Designing an antibody against a DUF448 protein from Poribacteria

An arginine sits on a strand of this target, just past a loop that carries a glycine and a cysteine. Long and positively charged, it can offer a binder salt bridges, hydrogen bonds and a surface to lean on. It belongs to a DUF448 domain-containing protein from a Poribacteria bacterium, and our binder is an antibody Fv.

The target, possibly one domain of the full protein: MAAMPIRTCIGCRGKFPKKDLLRFVRDAAGSLQTDPTGKLPGRGAYVCQSQACINVTFKSQKINNHLRSNLSRQVIDSFKQELLSLVSHGNVKGV

The starting antibody: VH: QVQLQQSGAELMKPGASVKISCKATGYTFTSYYIAWVKQRPGHGLEWIGEIYIKDGLTNYNEKFKGKATFTADTSSNTAYMQLSSLTSEDSAVYYCARLSIPTFAMDYWGQGTTLTVSS VL: DIQMTQTTSSLSASLGDRVTISCRASQDIDEYLNWYQQKPDGTVKLLIYYTSNLQSGVPSRFSGSGSGTDYSLTISNLEQEDIATYFCQQKYDYPWTFGGGTKLEIK

Predicted starting complex, target first:
């Protein structure tokens, strides 16, 4: 039927099936939120469920450039820790 | 313990085809890419391409499209690379390597397979 | 394709020395740079990923640094087992390309 959608991890720049990546988007309040269903509107990004990929994704201005945003360092660092916590707790997406 | 075991050395004639195997143990085979790398004396290392075992997704270096074909058998945890229409320029050592999700780097390598193509 | 250049093809040093191996990219690769060690018997190991992250099981005398187009691998307190060829590899854009290698020998 449908080919599995392929997305690029913003961290490692490798290609993976969409279902194997974490999606996140800029929310209406101008912050970041995860999008486990993939249905939230707006410009999003995909990242591997990996500490290395998450760490690289949130270095410097990379995420702001990708999302066309100007999020503060505090917002970015807070969300980075949220994602790191998700992968360290062994959620299903960590397989 | 992660291990990649490659098939043995091959001596082939020009025009033939060869299939090199890479058997994986010690990890979940379907959760990783397997990459293939060519090393000739004086030419360093060249990335040939990679296959995501779970879905069979392949990414080839354009230089090797039509030369190399990747397959995998998840029942035997073995990846394969076929090289076709062999020439002397295909004489090299070929490595398989696992691309790690945590590092997205080639974190474990096979021992290498020497291919010699001579008339 | 992004070209990776290791201008020093061969390097000699004494045990205990601090050695730095350089790698230059043909464009900014935003720190997407790995280092590999190939022993004389052909075995290959990952040393450093993403410029400065030490792979598990690799001795702490290995370190990486750099940004933009210029990167380096440093070995402090050189040991006999460090006789090898060292390759950099960029992971910024397909195809993933390697440097030509730097062979390290002990005097």
């Amino acid at each position: 039927m449908a080919a599995m959608p392929i997305r690029t991890c913003i961290g490692c720049r490798g290609k993976f099936p969409k279902k194997d990546l974490l999606r996140f988007v800029r929310d209406a309040a101008g912050s970041l939120q995860t999008d486990p269903t993939g249905k939230l509107p707006g410009r999003g990004a995909y990242v591997c469920q990996s500490q290395a990929c998450i760490n690289v994704t949130f270095k410097s201005q990379k995420i702001n450039n990708h999302l066309r945003s100007n999020l503060s360092r505090q917002v970015i660092d807070s969300f980075k820790q949220e994602l790191l916590s998700l992968v360290s707790h062994g959620n299903v997406k960590g397989v | 313990q992660v291990q990649l075991q490659q098939s043995g050395a091959e001596l082939m004639k020009p025009g033939a085809s060869v299939k090199i195997s890479c058997k994986a143990t010690g990890y979940t085979f379907t959760s990783y890419y397997i990459a293939w790398v060519k090393q000739r004396p004086g030419h360093g290392l060249e990335w040939i391409g990679e296959i995501y075992i779970k879905d069979g997704l392949t990414n080839y270096n354009e230089k090797f499209k039509g030369k190399a074909t990747f397959t995998a058998d998840t029942s035997s945890n073995t990846a394969y690379m076929q090289l076709s229409s062999l020439t002397s320029e295909d004489s090299a050592v070929y490595y398989c390597a696992r691309l790690s999700i945590p590092t997205f780097a080639m974190d474990y390598w096979g021992q290498g397979t020497t291919l010699t193509v001579s008339s | 394709d992004i070209q990776m250049t290791q201008t020093t093809s061969s390097l000699s040093a004494s045990l205990g020395d601090r050695v730095t191996i350089s790698c230059r990219a043909s464009q900014d690769i935003d720190e997407y740079l790995n280092w590999y060690q190939q022993k004389p018997d052909g075995t290959v190991k990952l040393l450093i990923y993403y410029t400065s992250n030490l792979q598990s099981g690799v001795p702490s005398r290995f370190s990486g640094s750099g940004s933009g187009t210029d990167y380096s691998l440093t070995i402090s307190n050189l040991e006999q087992e460090d006789i090898a060829t060292y390759f950099c590899q960029q992971k910024y854009d397909y195809p993933w390309t390697f440097g030509g290698g730097t062979k390290l020998e002990i005097k």

Every structure and outcome here comes from computational prediction, and no binding was measured. Residues are numbered sequentially along each chain, and each variant is compared with its parent, the best design so far.

At the start, the heavy chain covers the strand around target K15, F16 and P17. The light chain meets target R13, our arginine, along with the preceding loop and target V56, K59 and K62.

What happens with heavy L57Y + heavy F104L + light Y32D, in CDR-H2, H3 and L1? Predicted binding is much weaker. In the parent, heavy L57 rests on target I6 and K15, and heavy F104 on target C12 and G14. Light Y32 lies against target G11, R13 and V56, hydrogen bonding to K62 and the backbone of I10 and G11. A short aspartate could hardly span all that, but the variant cannot be placed reliably, and no single change can be blamed.

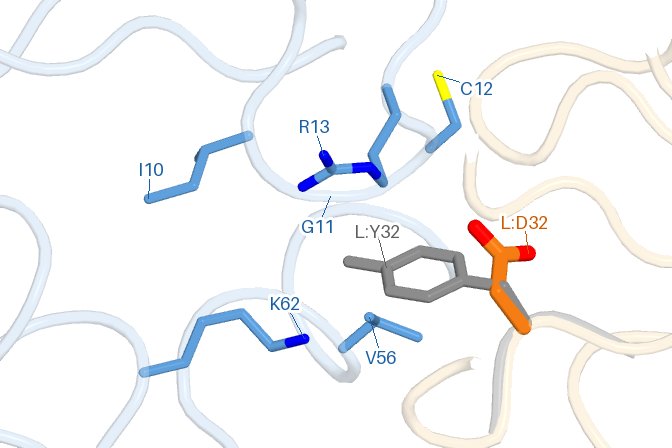
Light Y32D near target I10, G11, R13 and K62, laid onto the parent's pose, with the old side chain gray, the new one orange and the target blue. Each close-up shows one of several predicted models, with close polar atoms joined by dashes; the discussion ignores those that don't recur across predictions.

What about heavy F104L alone? Predicted binding is about the same, so the parent stays. Leucine covers target C12 and G14 as phenylalanine does, suggesting that a hydrophobic side chain is enough here. The previous loss probably involves the other changes.

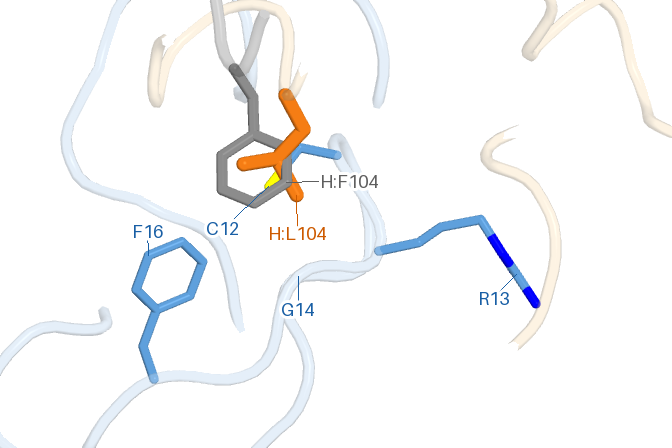
Heavy F104L beside target C12, R13, G14 and F16.

How does heavy Y33V fare in CDR-H1? It weakens predicted binding. The tyrosine sits against target F16 and hydrogen bonds to the backbone of K15. Valine is shorter and has no hydroxyl, which may explain why the model finds no trustworthy arrangement for the complex.

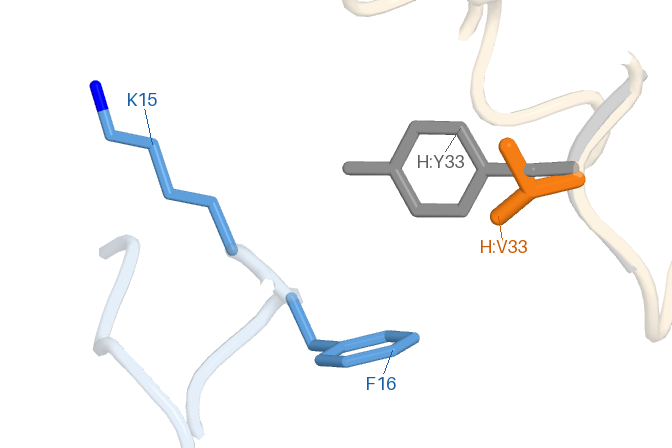
Heavy Y33V with target K15 and F16, laid onto the parent's pose.

What does light Y32W do? Predicted binding becomes much weaker, and the docking is uncertain. Tryptophan is still aromatic, but it is wider and puts its hydrogen bond donor elsewhere. The space between target G11, R13 and V56 seems to suit tyrosine's particular shape and hydroxyl.

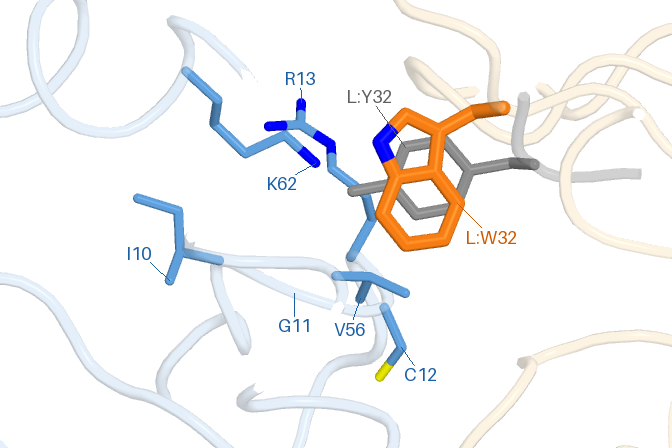
Light Y32W among target I10, G11, R13, V56 and K62.

And heavy P102W, in CDR-H3? Predicted binding is weaker. The proline only grazes target A52, and the variant has no dependable pose, so contacts explain little. Tryptophan may crowd the site, or the loop may miss proline's rigidity.

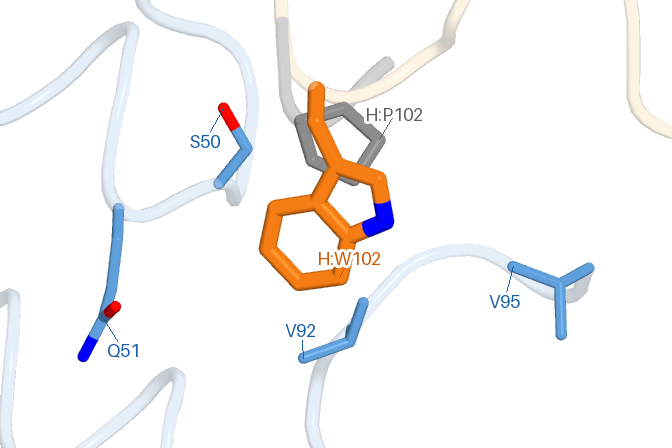
Heavy P102W with target S50, Q51, V92 and V95.

What comes of heavy D55Y, in CDR-H2? Predicted binding is stronger, and this variant becomes the parent. The aspartate touches target P17 but sits near the equally negative D20. Tyrosine spreads across target M4, P17, K19 and D20 and hydrogen bonds to D20. Relief from repulsion and broader packing probably both help.

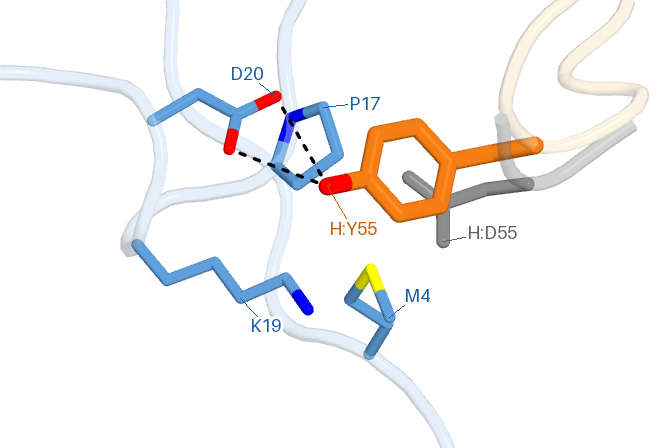
Heavy D55Y beside target M4, P17, K19 and D20.

How do heavy F104W + light Y92N + light Y94K do, across the two CDR3 loops? They give much weaker predicted binding. In this parent, heavy F104 nestles against target C12, A52, C53 and V56. Light Y92 leans on target R13 and bonds to it through its own backbone, while light Y94 rests on target K15. Crowding by tryptophan or loss of the light chain's rings could be responsible, but the variant's placement is too uncertain to tell.

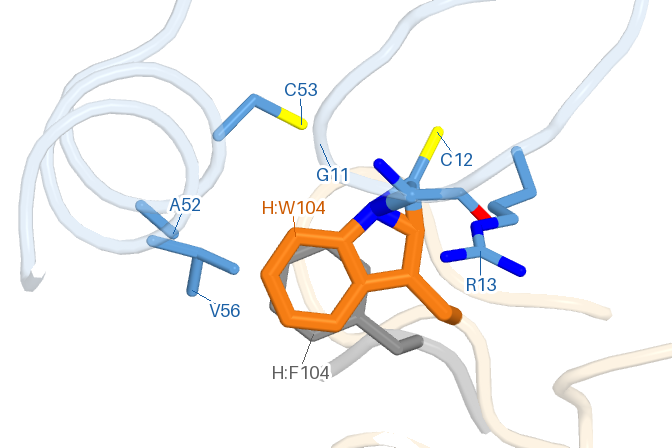
Heavy F104W with target C12, R13, A52, C53 and V56.

What is the effect of heavy I101W, in CDR-H3? Predicted binding weakens. Isoleucine touches target F16 and C48, and tryptophan keeps both while reaching C53 and K93. The contacts do not explain the loss, though the larger ring may strain the fit. Touching more of the target is no guarantee of improvement.

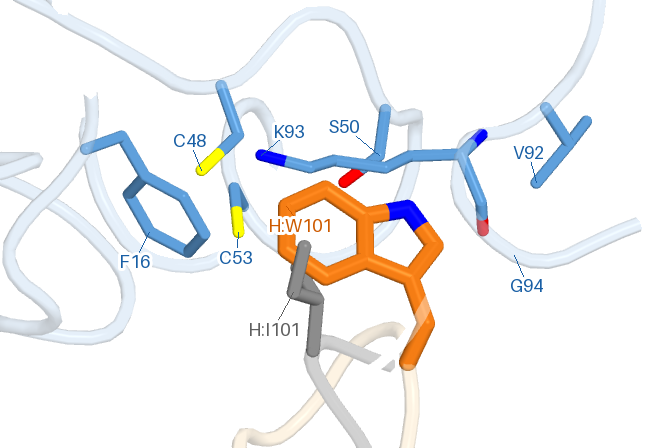
Heavy I101W near target F16, C48, C53 and K93.

What about heavy T103L + light Y92D + light Y94R, again in the CDR3 loops? Predicted binding is much stronger, and all three carry forward. Heavy T103 has no lasting contact, whereas leucine settles onto the helix at target A52, C53 and V56. Light D92 keeps the backbone hydrogen bond to target R13 and adds a salt bridge to it. Light R94 still rests on target K15, despite their shared positive charge, and gains a hydrogen bond to the backbone of target R13.

Elsewhere, heavy F104 picks up target G14 and F16, and heavy Y55 gives up its packing on target K19 and D20, moving its hydrogen bond from D20 to K19. Each change has a plausible benefit, but the credit belongs to the set.

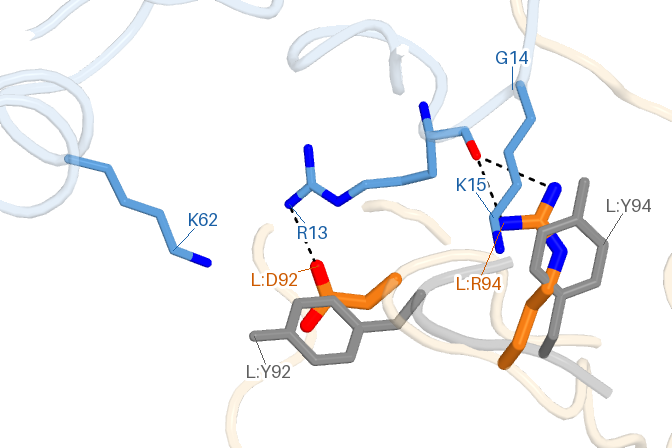
Light Y92D + light Y94R with target R13, G14, K15 and K62.

Where do heavy P102D + heavy L103T + light R94Y lead? To much weaker predicted binding. Heavy D102 merely brushes target A52, much as the proline does. Heavy T103 loses the helix, and light Y94 holds on to neither target R13 nor K15. Undoing two recent changes plausibly costs their contacts, but the proline is replaced too, so the causes stay entangled.

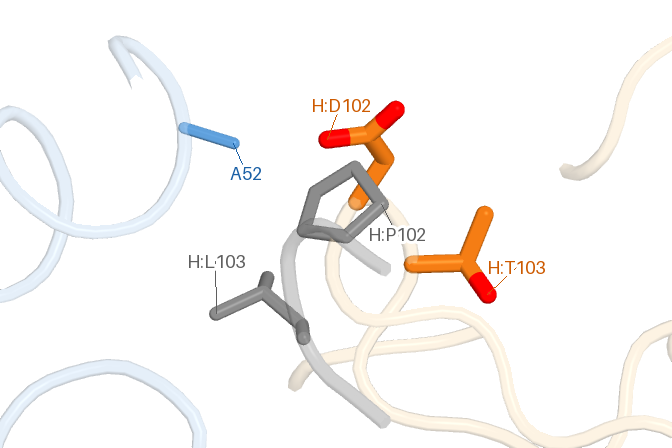
Heavy P102D + heavy L103T near target A52, with the parent laid onto the new pose.

How does heavy A105L fare, further along CDR-H3? It strengthens predicted binding and joins the parent. Neither alanine nor leucine makes lasting contact with the target, so the effect looks indirect, perhaps through the shape of the loop. Heavy N59, I101 and P102 now rest on target K15, F16 and S50, respectively. In exchange, heavy Y52 leaves target P17, heavy L103 leaves target V56, and heavy Y55 loses its bond to target K19.

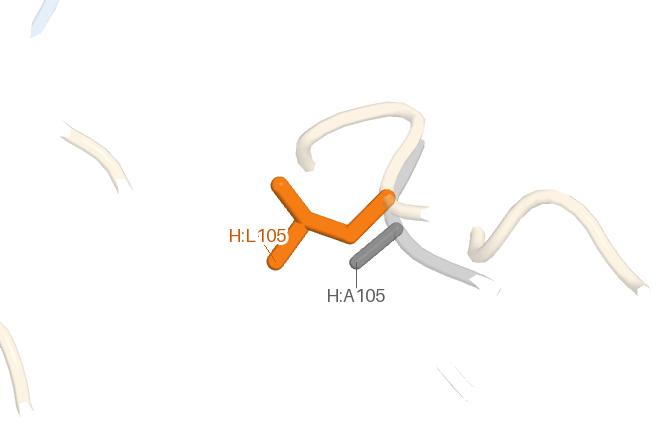
Heavy A105L, with no target residue close enough to draw.

What does heavy L103S do? Predicted binding is weaker. Leucine presses against target A52 and C53, while the small, polar serine only skims them and C12. Heavy P102 also slips off target A52. This single change supports the idea that the helix favors a sizeable hydrophobic partner at heavy 103.

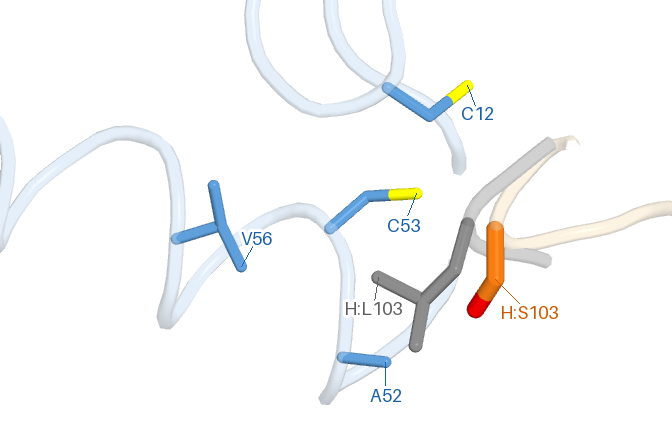
Heavy L103S beside target C12, A52, C53 and V56.

And heavy Y52F, in CDR-H2? Predicted binding is essentially unchanged, and the parent is kept. Either ring sits against target F16, so the hydroxyl appears to add little here.

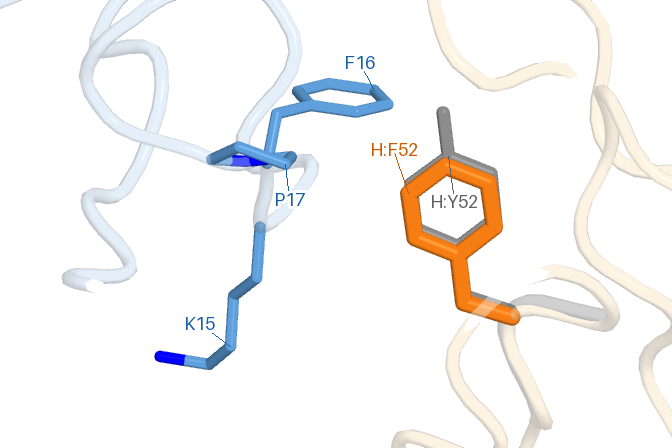
Heavy Y52F with target K15, F16 and P17.

What happens with heavy L57R? Predicted binding holds level, so the leucine stays. Arginine lies on target I6 just as leucine does, presumably using the nonpolar stretch of its side chain. Across the interface, light Y32 loses its hydrogen bond to the backbone of target I10 without evident cost.

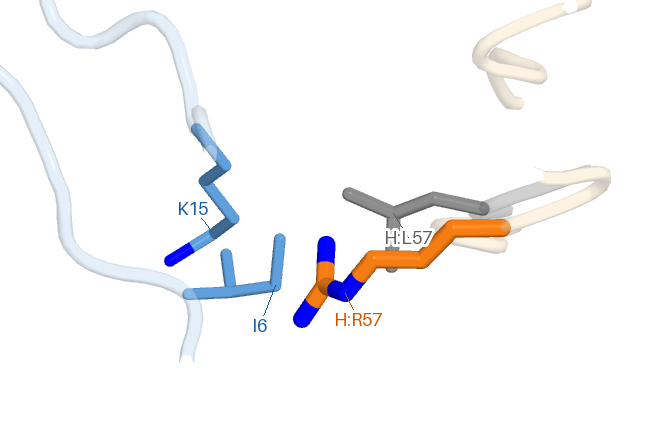
Heavy L57R near target I6 and K15.

What comes of heavy Y33I + heavy L57V + light D92Y? Predicted binding is much weaker, with no reliable docking. Isoleucine cannot make heavy Y33's hydrogen bond to the backbone of target K15, and valine has less reach toward target I6. Tyrosine removes the charge that light D92 uses for salt bridges to target R13 and K62. The loss agrees with the earlier heavy Y33V result, though any of these changes could contribute.

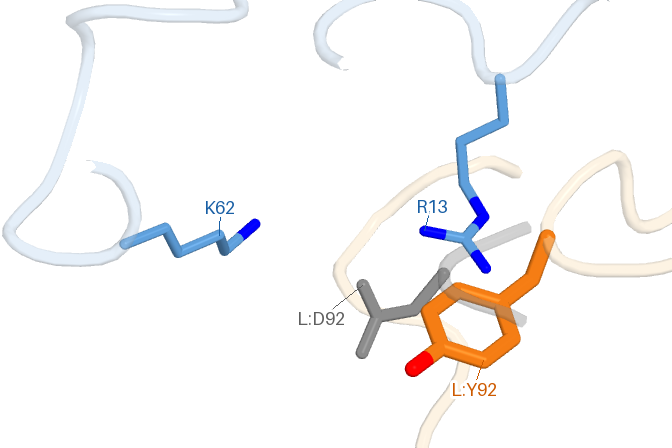
Light D92Y with target R13 and K62.

The best design overall carries heavy D55Y + heavy T103L + heavy A105L + light Y92D + light Y94R. Its predicted binding is much stronger than the starting antibody's, and its interface is modelled with confidence.

The final antibody: VH: QVQLQQSGAELMKPGASVKISCKATGYTFTSYYIAWVKQRPGHGLEWIGEIYIKYGLTNYNEKFKGKATFTADTSSNTAYMQLSSLTSEDSAVYYCARLSIPLFLMDYWGQGTTLTVSS VL: DIQMTQTTSSLSASLGDRVTISCRASQDIDEYLNWYQQKPDGTVKLLIYYTSNLQSGVPSRFSGSGSGTDYSLTISNLEQEDIATYFCQQKDDRPWTFGGGTKLEIK

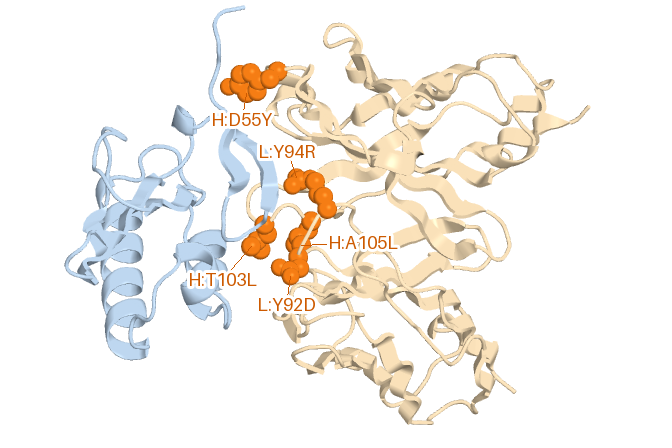
The whole final complex, with the target pale blue, the antibody pale orange and the side chains that differ from the start as orange spheres.

So what does this target want? The predictions favor a binder that surrounds target R13 and hydrogen bonds to the exposed backbone nearby. Tyrosines at light 32 and heavy 33 do this, and every variant replacing either has weaker predicted binding. Aspartate at light 92 and arginine at light 94 also engage R13, though their gain is seen only together with heavy L103. Light D30 and E31 meet the polar edge from target K59 to K62, but are never varied.

On the heavy chain, the predictions favor moderately sized hydrophobic side chains in CDR-H3: isoleucine at 101 against target F16, proline at 102 and leucine at 103 along the helix, phenylalanine or leucine at 104 over target C12 and G14, and leucine at 105, apparently as support. Tyrosine suits heavy 55 over target M4 and P17. Heavy 52 accepts tyrosine or phenylalanine, and heavy 57 accepts leucine or arginine.

The predictions argue against a negative charge at heavy 55 beside target D20, a small polar residue at heavy 103, and tryptophan at light 32, heavy 101 or heavy 102. At this site, they seem to reward fit more than bulk.